# A nanobody against an MmcQ/YjbR family protein

We start with a nanobody of 123 residues, set against an MmcQ/YjbR family DNA-binding protein from Rhodospirillales. Every structure and binding outcome here comes from computational prediction, not from measurement.

The target: MNLNEFNQFCKSLPYTTHIVQWHGSHVWKIGSKIFAIGSWGNKKNSGITFKVSKITFECLKDEAGLRPAPYLAARGMSWLQCYNEDTLNSNDLKSHLIESYSLVSPNSKKNSII

The starting nanobody: QVQLVESGGGLVQAGGSLRLSCAASGAISDRFAMTWFRQAPGKEREFVAAVLLIRGKTTYLPSVKGRFTISRDNAKNTVYLQMSSLKPEDTAVYYCGGFNVGLGLGGVSYYYWGQGTQVTVSS

Computed backbone of the complex, before any changes:
């Protein structure tokens, strides 16, 4: 998933807003909550960052092309960064972006842990 | 669709062992994680263990690590939770679940859940 695909997909979700910050990262929010961060500038921190359930975090955090999100994975933050397509293709990423959007939305009660 | 049925619960003395089984009514994709959760009266449901079927990778709640082992029998569509060195604080209803982790199946957070099996650990 490239920058244009990422931005178009995040824009297509209801009530989302976009800002560029943190040295050129594309930050997508619903209300005041971040649900996705895309960075393509520098190789070391480049990737698509999104929230996941705790189960998904523990299962996927060590898979090829995935890592715990820098800064956000600290202390109870179940966030992954996808930096290549070895495990998640663009369709899988869209599914995870939708899930991240749902998890941070004000009506996320039923997604508590299960 | 797929149904999950837990079994193997019961009453056991502290320090004892118990093996829980989770039988699936049909084939579950190896792209799923099979999980165990537990819930004690008046408490929130707590994650216990998971296995990512495609990798066999296991994950445990820290308080049960080294005492509980999750495993599977691919031939029987069955997942087990071997519990040893049981403590009264392990008393709960144990639930088996199947969880879509978003590895090429489309969607995420699709769950299969069982009815639960009671585990009671006496002093």
């Amino acid at each position: 998933m490239n920058l244009n695909e990422f931005n178009q997909f995040c824009k297509s979700l209801p009530y989302t807003t976009h800002i560029v910050q943190w040295h050129g990262s594309h930050v997508w929010k619903i209300g005041s909550k971040i649900f996705a961060i895309g960075s393509w500038g520098n190789k070391k921190n480049s990737g698509i960052t999104f929230k996941v359930s705790k189960i998904t975090f523990e299962c996927l955090k060590d898979e090829a092309g995935l890592r715990p999100a820098p800064y956000l994975a600290a202390r109870g933050m179940s966030w992954l960064q996808c930096y290549n397509e070895d495990t998640l293709n663009s369709n899988d990423l869209k599914s995870h972006l939708i899930e991240s959007y749902s998890l941070v939305s004000p009506n996320s009660k039923k997604n508590s842990i299960i | 669709q797929v149904q999950l049925v837990e079994s193997g619960g019961g009453l056991v003395q502290a320090g004892g062992s118990l093996r829980l089984s989770c039988a699936a009514s049909g084939a579950i994709s190896d792209r799923f994680a099979m999980t165990w959760f537990r819930q004690a009266p008046g408490k929130e449901r707590e994650f216990v263990a998971a296995v990512l079927l495609i990798r066999g990778k296991t994950t445990y709640l820290p308080s049960v690590k080294g005492r509980f082992t999750i495993s599977r029998d691919n031939a029987k569509n069955t997942v087990y939770l071997q519990m040893s060195s049981l403590k009264p604080e392990d008393t709960a209803v144990y639930y088996c679940g199947g969880f879509n982790v978003g590895l090429g199946l489309g969607g995420v957070s699709y769950y299969y859940w069982g009815q639960g099996t009671q585990v009671t650990v006496s002093s």

Numbering runs sequentially along each chain, without an antibody numbering scheme.

The nanobody sits across two helical stretches of the target. CDR2 meets the first around E58 and C59, and reaches the acidic loop residues D62 and E63 beyond it. CDR3 touches that same helix and runs along the second, from D92 to E99, making several hydrogen bonds through its backbone. Framework side chains cover the target's I55, I113 and I114.

We compare each variant with the parent sequence, meaning the best design so far.

## Around the target's E58 to L60

We begin in CDR3 with V101N. Binding-wise, this variant is predicted to be severely impaired. The binder's valine rests against the target's C59, while its backbone hydrogen-bonds to H96. With asparagine, no reliable binding arrangement emerges. The two side chains are similar in size, so the likely problem is a polar amide in a spot suited to hydrocarbon.

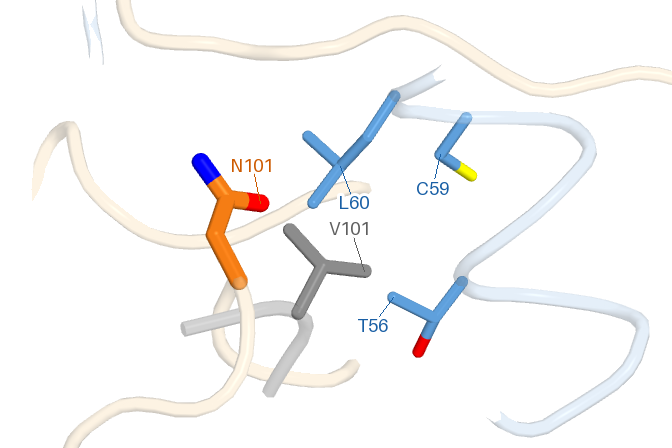
V101N near the target's T56, C59 and L60, with the old side chain in gray, the new one in orange and target residues in blue. The close-ups each come from a single predicted structure, whose polar contacts are dashed; the description keeps to bonds found in a majority of the models.

Under L52Y, in CDR2, the interface is expected to become weaker. Leucine lies against the target's C59; tyrosine keeps that contact and reaches E63, but the nanobody shifts. Its R31 gains a salt bridge to the target's D92 and a hydrogen bond to the T87 backbone, while CDR3 loses its contacts with L60, D92 and S95. The larger ring seems to cost more at a distance than it gains locally.

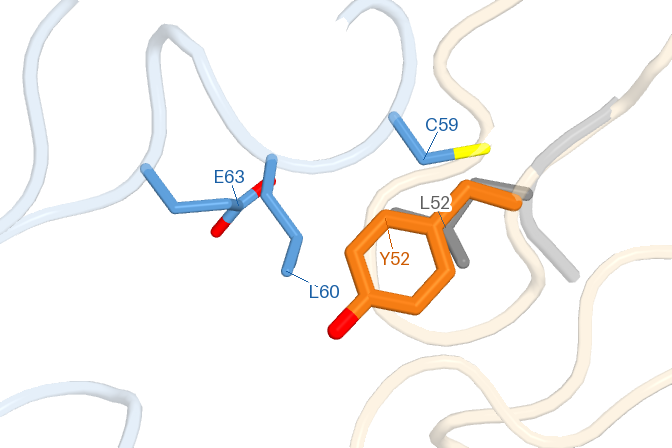
L52Y beside the target's C59, L60 and E63.

The T59E variant shows greatly reduced binding in the prediction. The binder's threonine leans on the target's E58, and with glutamate there the complex cannot be placed with confidence. Repulsion between neighboring negative charges is a plausible cause.

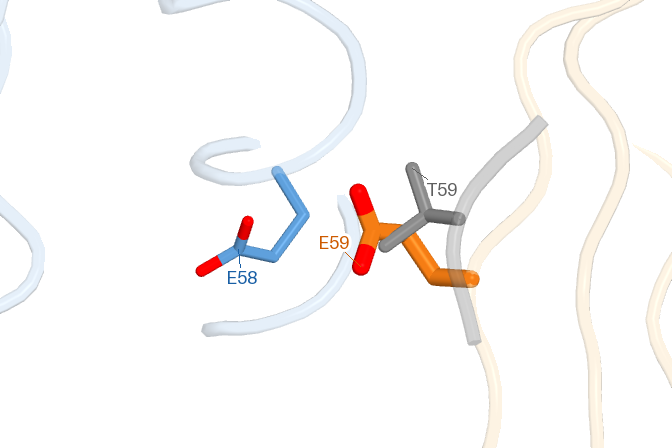
T59E beside the target's E58.

In the L103N variant, the binder's modelled hold on the target is far weaker. Leucine makes a hydrophobic contact with the target's L60, whereas asparagine yields no dependable docking. An amide is probably a poor partner for that greasy side chain.

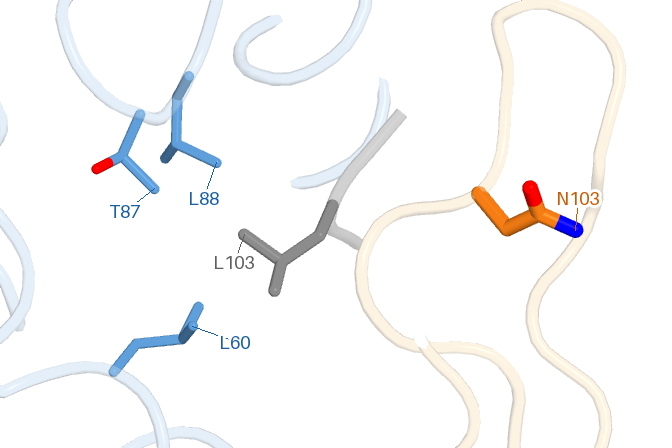
L103N, overlaid on the parent's pose, with the target's L60, T87 and L88.

## CDR3 and the two helices

Binding-wise, G102E is predicted to be badly impaired. The binder's glycine hydrogen-bonds through its backbone to the target's H96, and the glutamate variant finds no convincing position. Glycine allows close approaches and unusual backbone angles, and this loop may need either.

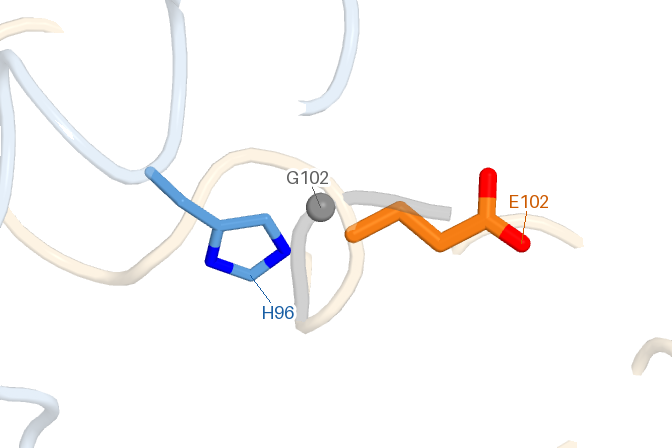
G102E beside the target's H96.

Under F99Y, the computed interface becomes stronger. The binder's phenylalanine lies against the target's I55 and T56. Tyrosine keeps the I55 packing and forms hydrogen bonds to S53 and T56. That chemistry suits a hydrophobic patch with a polar rim: the ring covers the patch and the hydroxyl can reach the rim. F99Y joins the parent sequence.

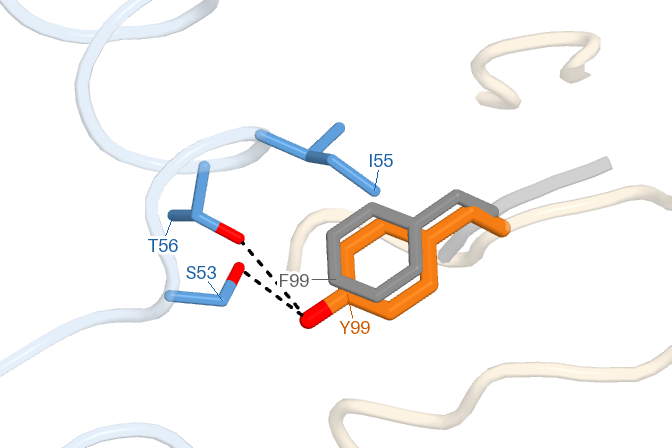
F99Y with the target's S53, I55 and T56.

The V108G variant shows reduced predicted binding. The binder's valine nestles against the target's S95, H96 and E99, while glycine only grazes E99. Even polar residues offer surface to pack against, and removing the side chain presumably leaves that surface uncovered.

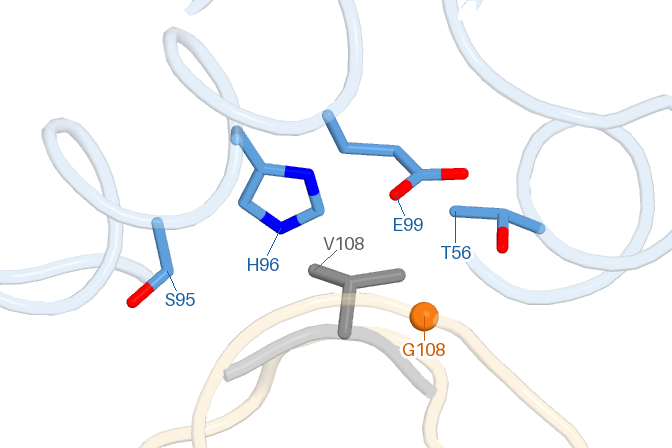
V108G with the target's T56, S95, H96 and E99.

In the Y112N variant, the binder's hold is predicted to be essentially unchanged. Neither tyrosine nor asparagine makes a lasting contact with the target, which fits the outcome. The parent keeps its tyrosine.

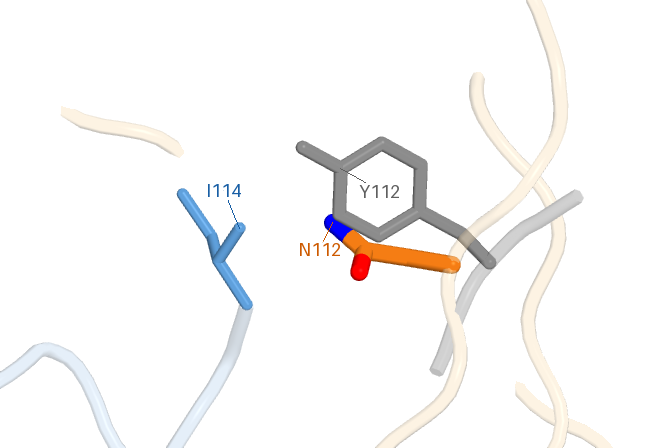
Y112N and the target's I114.

We return to the binder's V101 with V101Q. Binding-wise, the prediction is again severely impaired. Valine's contacts with the target's C59 and H96 give way to an unresolved docking, so a longer amide serves no better than a short one.

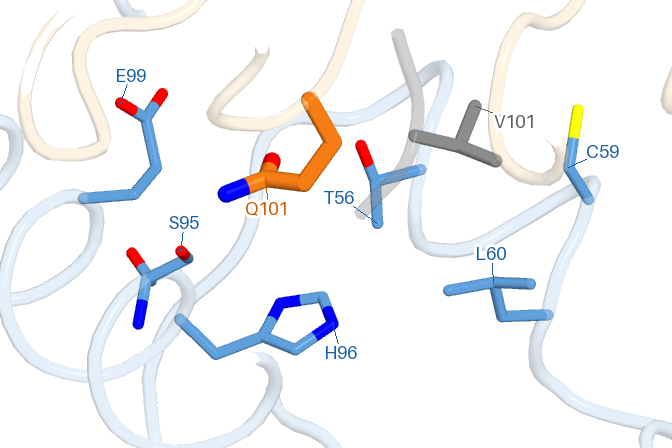
V101Q among the target's T56, C59, L60, S95, H96 and E99.

Under V101Y, the modelled interface becomes much weaker. Tyrosine offers plenty of nonpolar surface in place of the valine on the target's C59, yet no trustworthy complex results. Taken together, the three replacements suggest a site that needs something both compact and nonpolar.

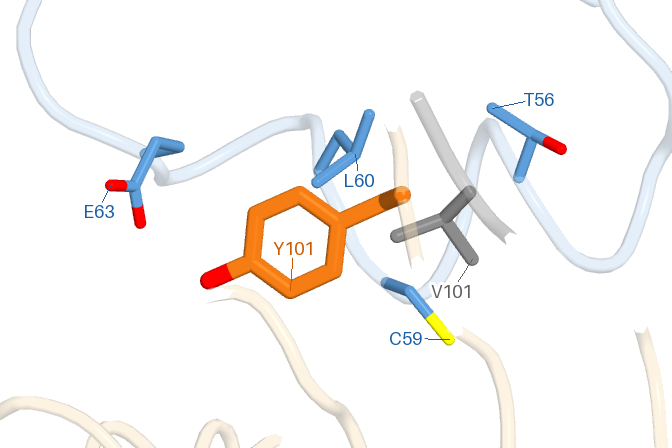
V101Y with the target's T56, C59, L60 and E63.

The G107K variant shows improved binding in the prediction. The binder's glycine makes a backbone hydrogen bond to the target's S95. Lysine has no persistent target contact, and the neighboring G106 takes over that bond. Meanwhile, two hydrogen bonds present in the parent disappear: binder K57 to the target's C59 backbone, and binder Y99 to T56. These contacts do not explain the gain, though lysine may favor a different loop shape. G107K is carried forward alongside F99Y.

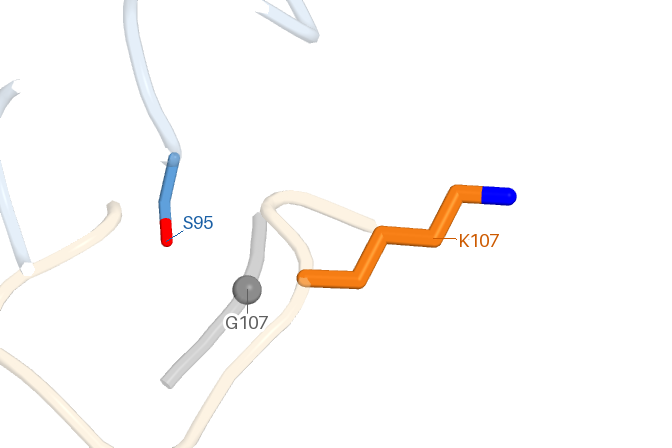
G107K and the target's S95.

In the G104Y variant, the expected hold on the target is far weaker. The binder's glycine hydrogen-bonds through its backbone to the target's D92; with tyrosine, the prediction settles on no clear arrangement. A bulky ring may prevent that close approach or distort the loop.

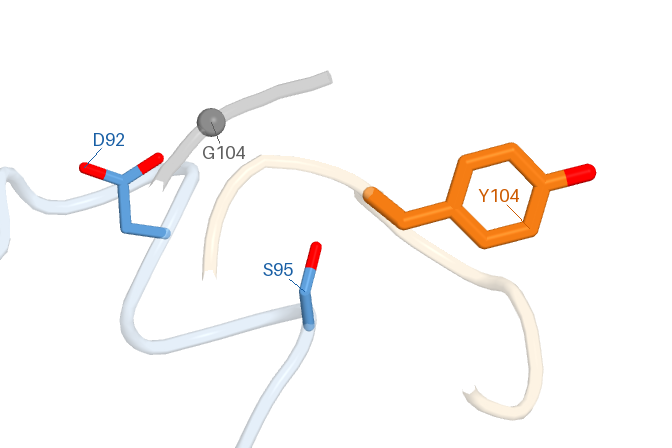
G104Y, overlaid on the parent's pose, with the target's D92 and S95.

## The target's C-terminus

Binding-wise, Y110R is predicted to be heavily impaired. In the current parent, this tyrosine rests on the target's terminal I114, whereas arginine makes no stable contact. The binder's G106 also loses its bond to S95, although F37 gains packing on the target's I55 and V101 on T56. The ring probably both covers the isoleucine and helps position CDR3.

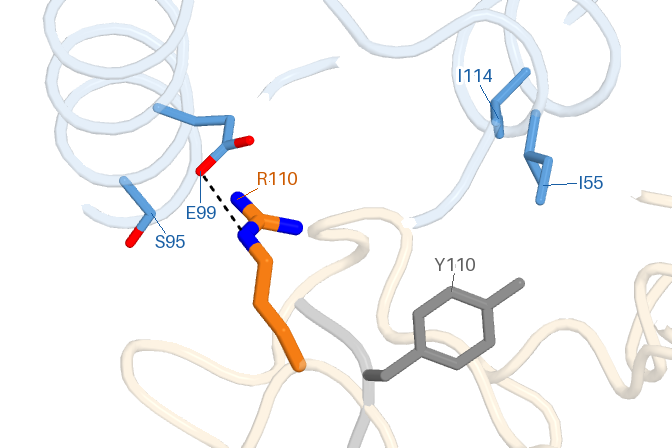
Y110R with the target's I55, S95, E99 and I114.

## From the target's S53 to the acidic loop

Under K57R, the computed interface becomes weaker. The binder's lysine hydrogen-bonds to the target's E58 backbone and forms a salt bridge with D62. Arginine packs against D62 and pairs with both D62 and E63, while the binder's F37 gains contact with I55, but the backbone bond is gone. An extra salt bridge is no guarantee of improvement, and lysine's smaller tip may simply fit better here.

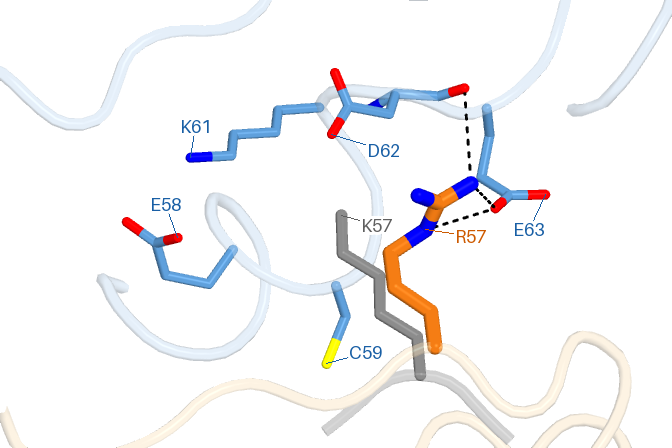
K57R with the target's E58, C59, K61, D62 and E63.

The L52I variant shows sharply reduced predicted binding. Both isomers touch the target's C59. The hydrogen bond to the target's E58 backbone passes from the binder's K57 to its T59, and Y99 regains packing and a hydrogen bond with T56. Those changes hardly account for so large a loss. Since tyrosine also fares worse here, leucine's particular shape seems to matter.

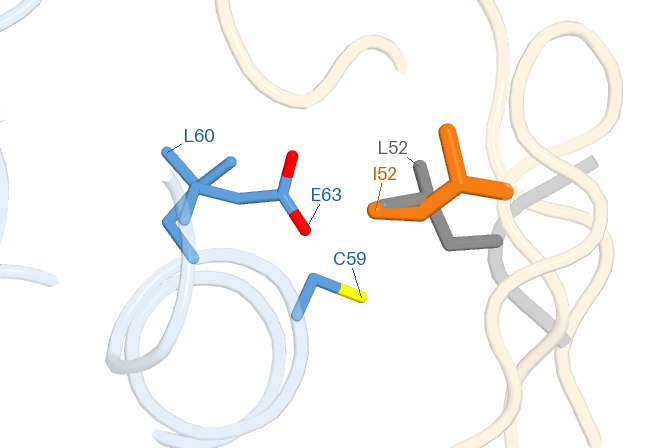
L52I beside the target's C59, L60 and E63.

In the Y99F variant, which keeps K107, the binder's modelled hold is weaker. Phenylalanine preserves the packing on the target's I55 but cannot hydrogen-bond to S53. This reversal isolates the hydroxyl and supports its value even when the T56 bond is absent, so Y99 stays.

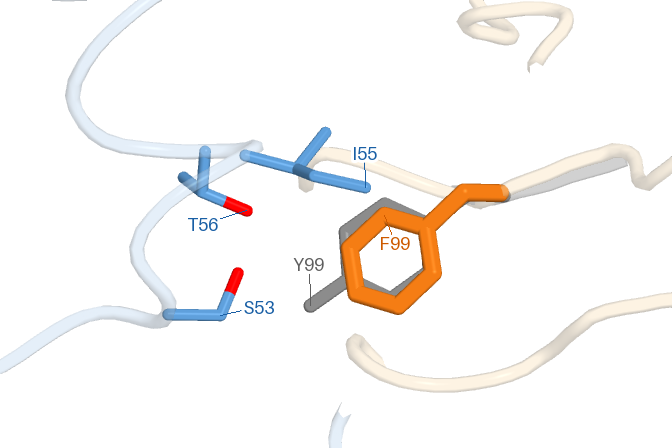
Y99F with the target's S53, I55 and T56.

## The whole interface

The best design is F99Y/G107K. It is predicted to bind far better than the starting nanobody, and its interface is modelled with confidence.

Its sequence: QVQLVESGGGLVQAGGSLRLSCAASGAISDRFAMTWFRQAPGKEREFVAAVLLIRGKTTYLPSVKGRFTISRDNAKNTVYLQMSSLKPEDTAVYYCGGYNVGLGLGKVSYYYWGQGTQVTVSS

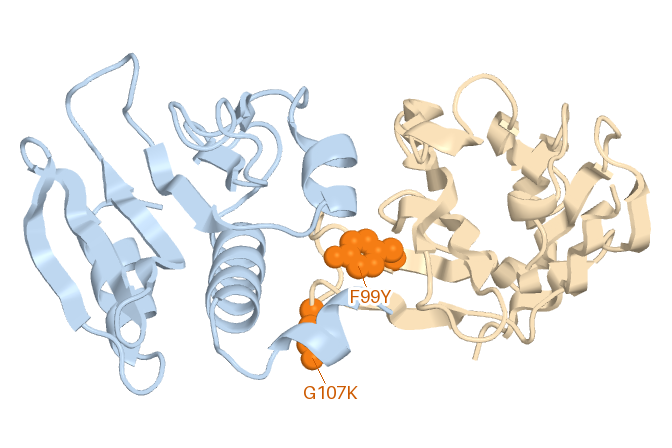
The whole final complex, with the target in pale blue, the binder in pale orange and the side chains that differ from the start as orange spheres.

So what does this target want? The predictions favor closely fitted nonpolar side chains on the binder: L52 and V101 against the target's C59, L103 against L60, and V108 along S95, H96 and E99. They favor aromatic rings at the binder's 99 and 110, covering the target's I55 and I114, with a hydroxyl at 99 to reach S53.

The target's D62 and E63 pair with positive charges from the binder's K57 and R55, with lysine preferred over arginine at 57. CDR3 does best with glycine at 102 and 104, where its backbone meets the target's H96 and D92. Lysine is favored over glycine at the binder's 107, despite making no lasting contact.

The predictions argue against amides at the binder's 101 and 103, an acid facing the target's E58, and large side chains replacing G102 or G104. They also discourage stripping away the packing of V108 or Y110, or reshaping the side chains on the target's C59, even by a change as modest as leucine to isoleucine.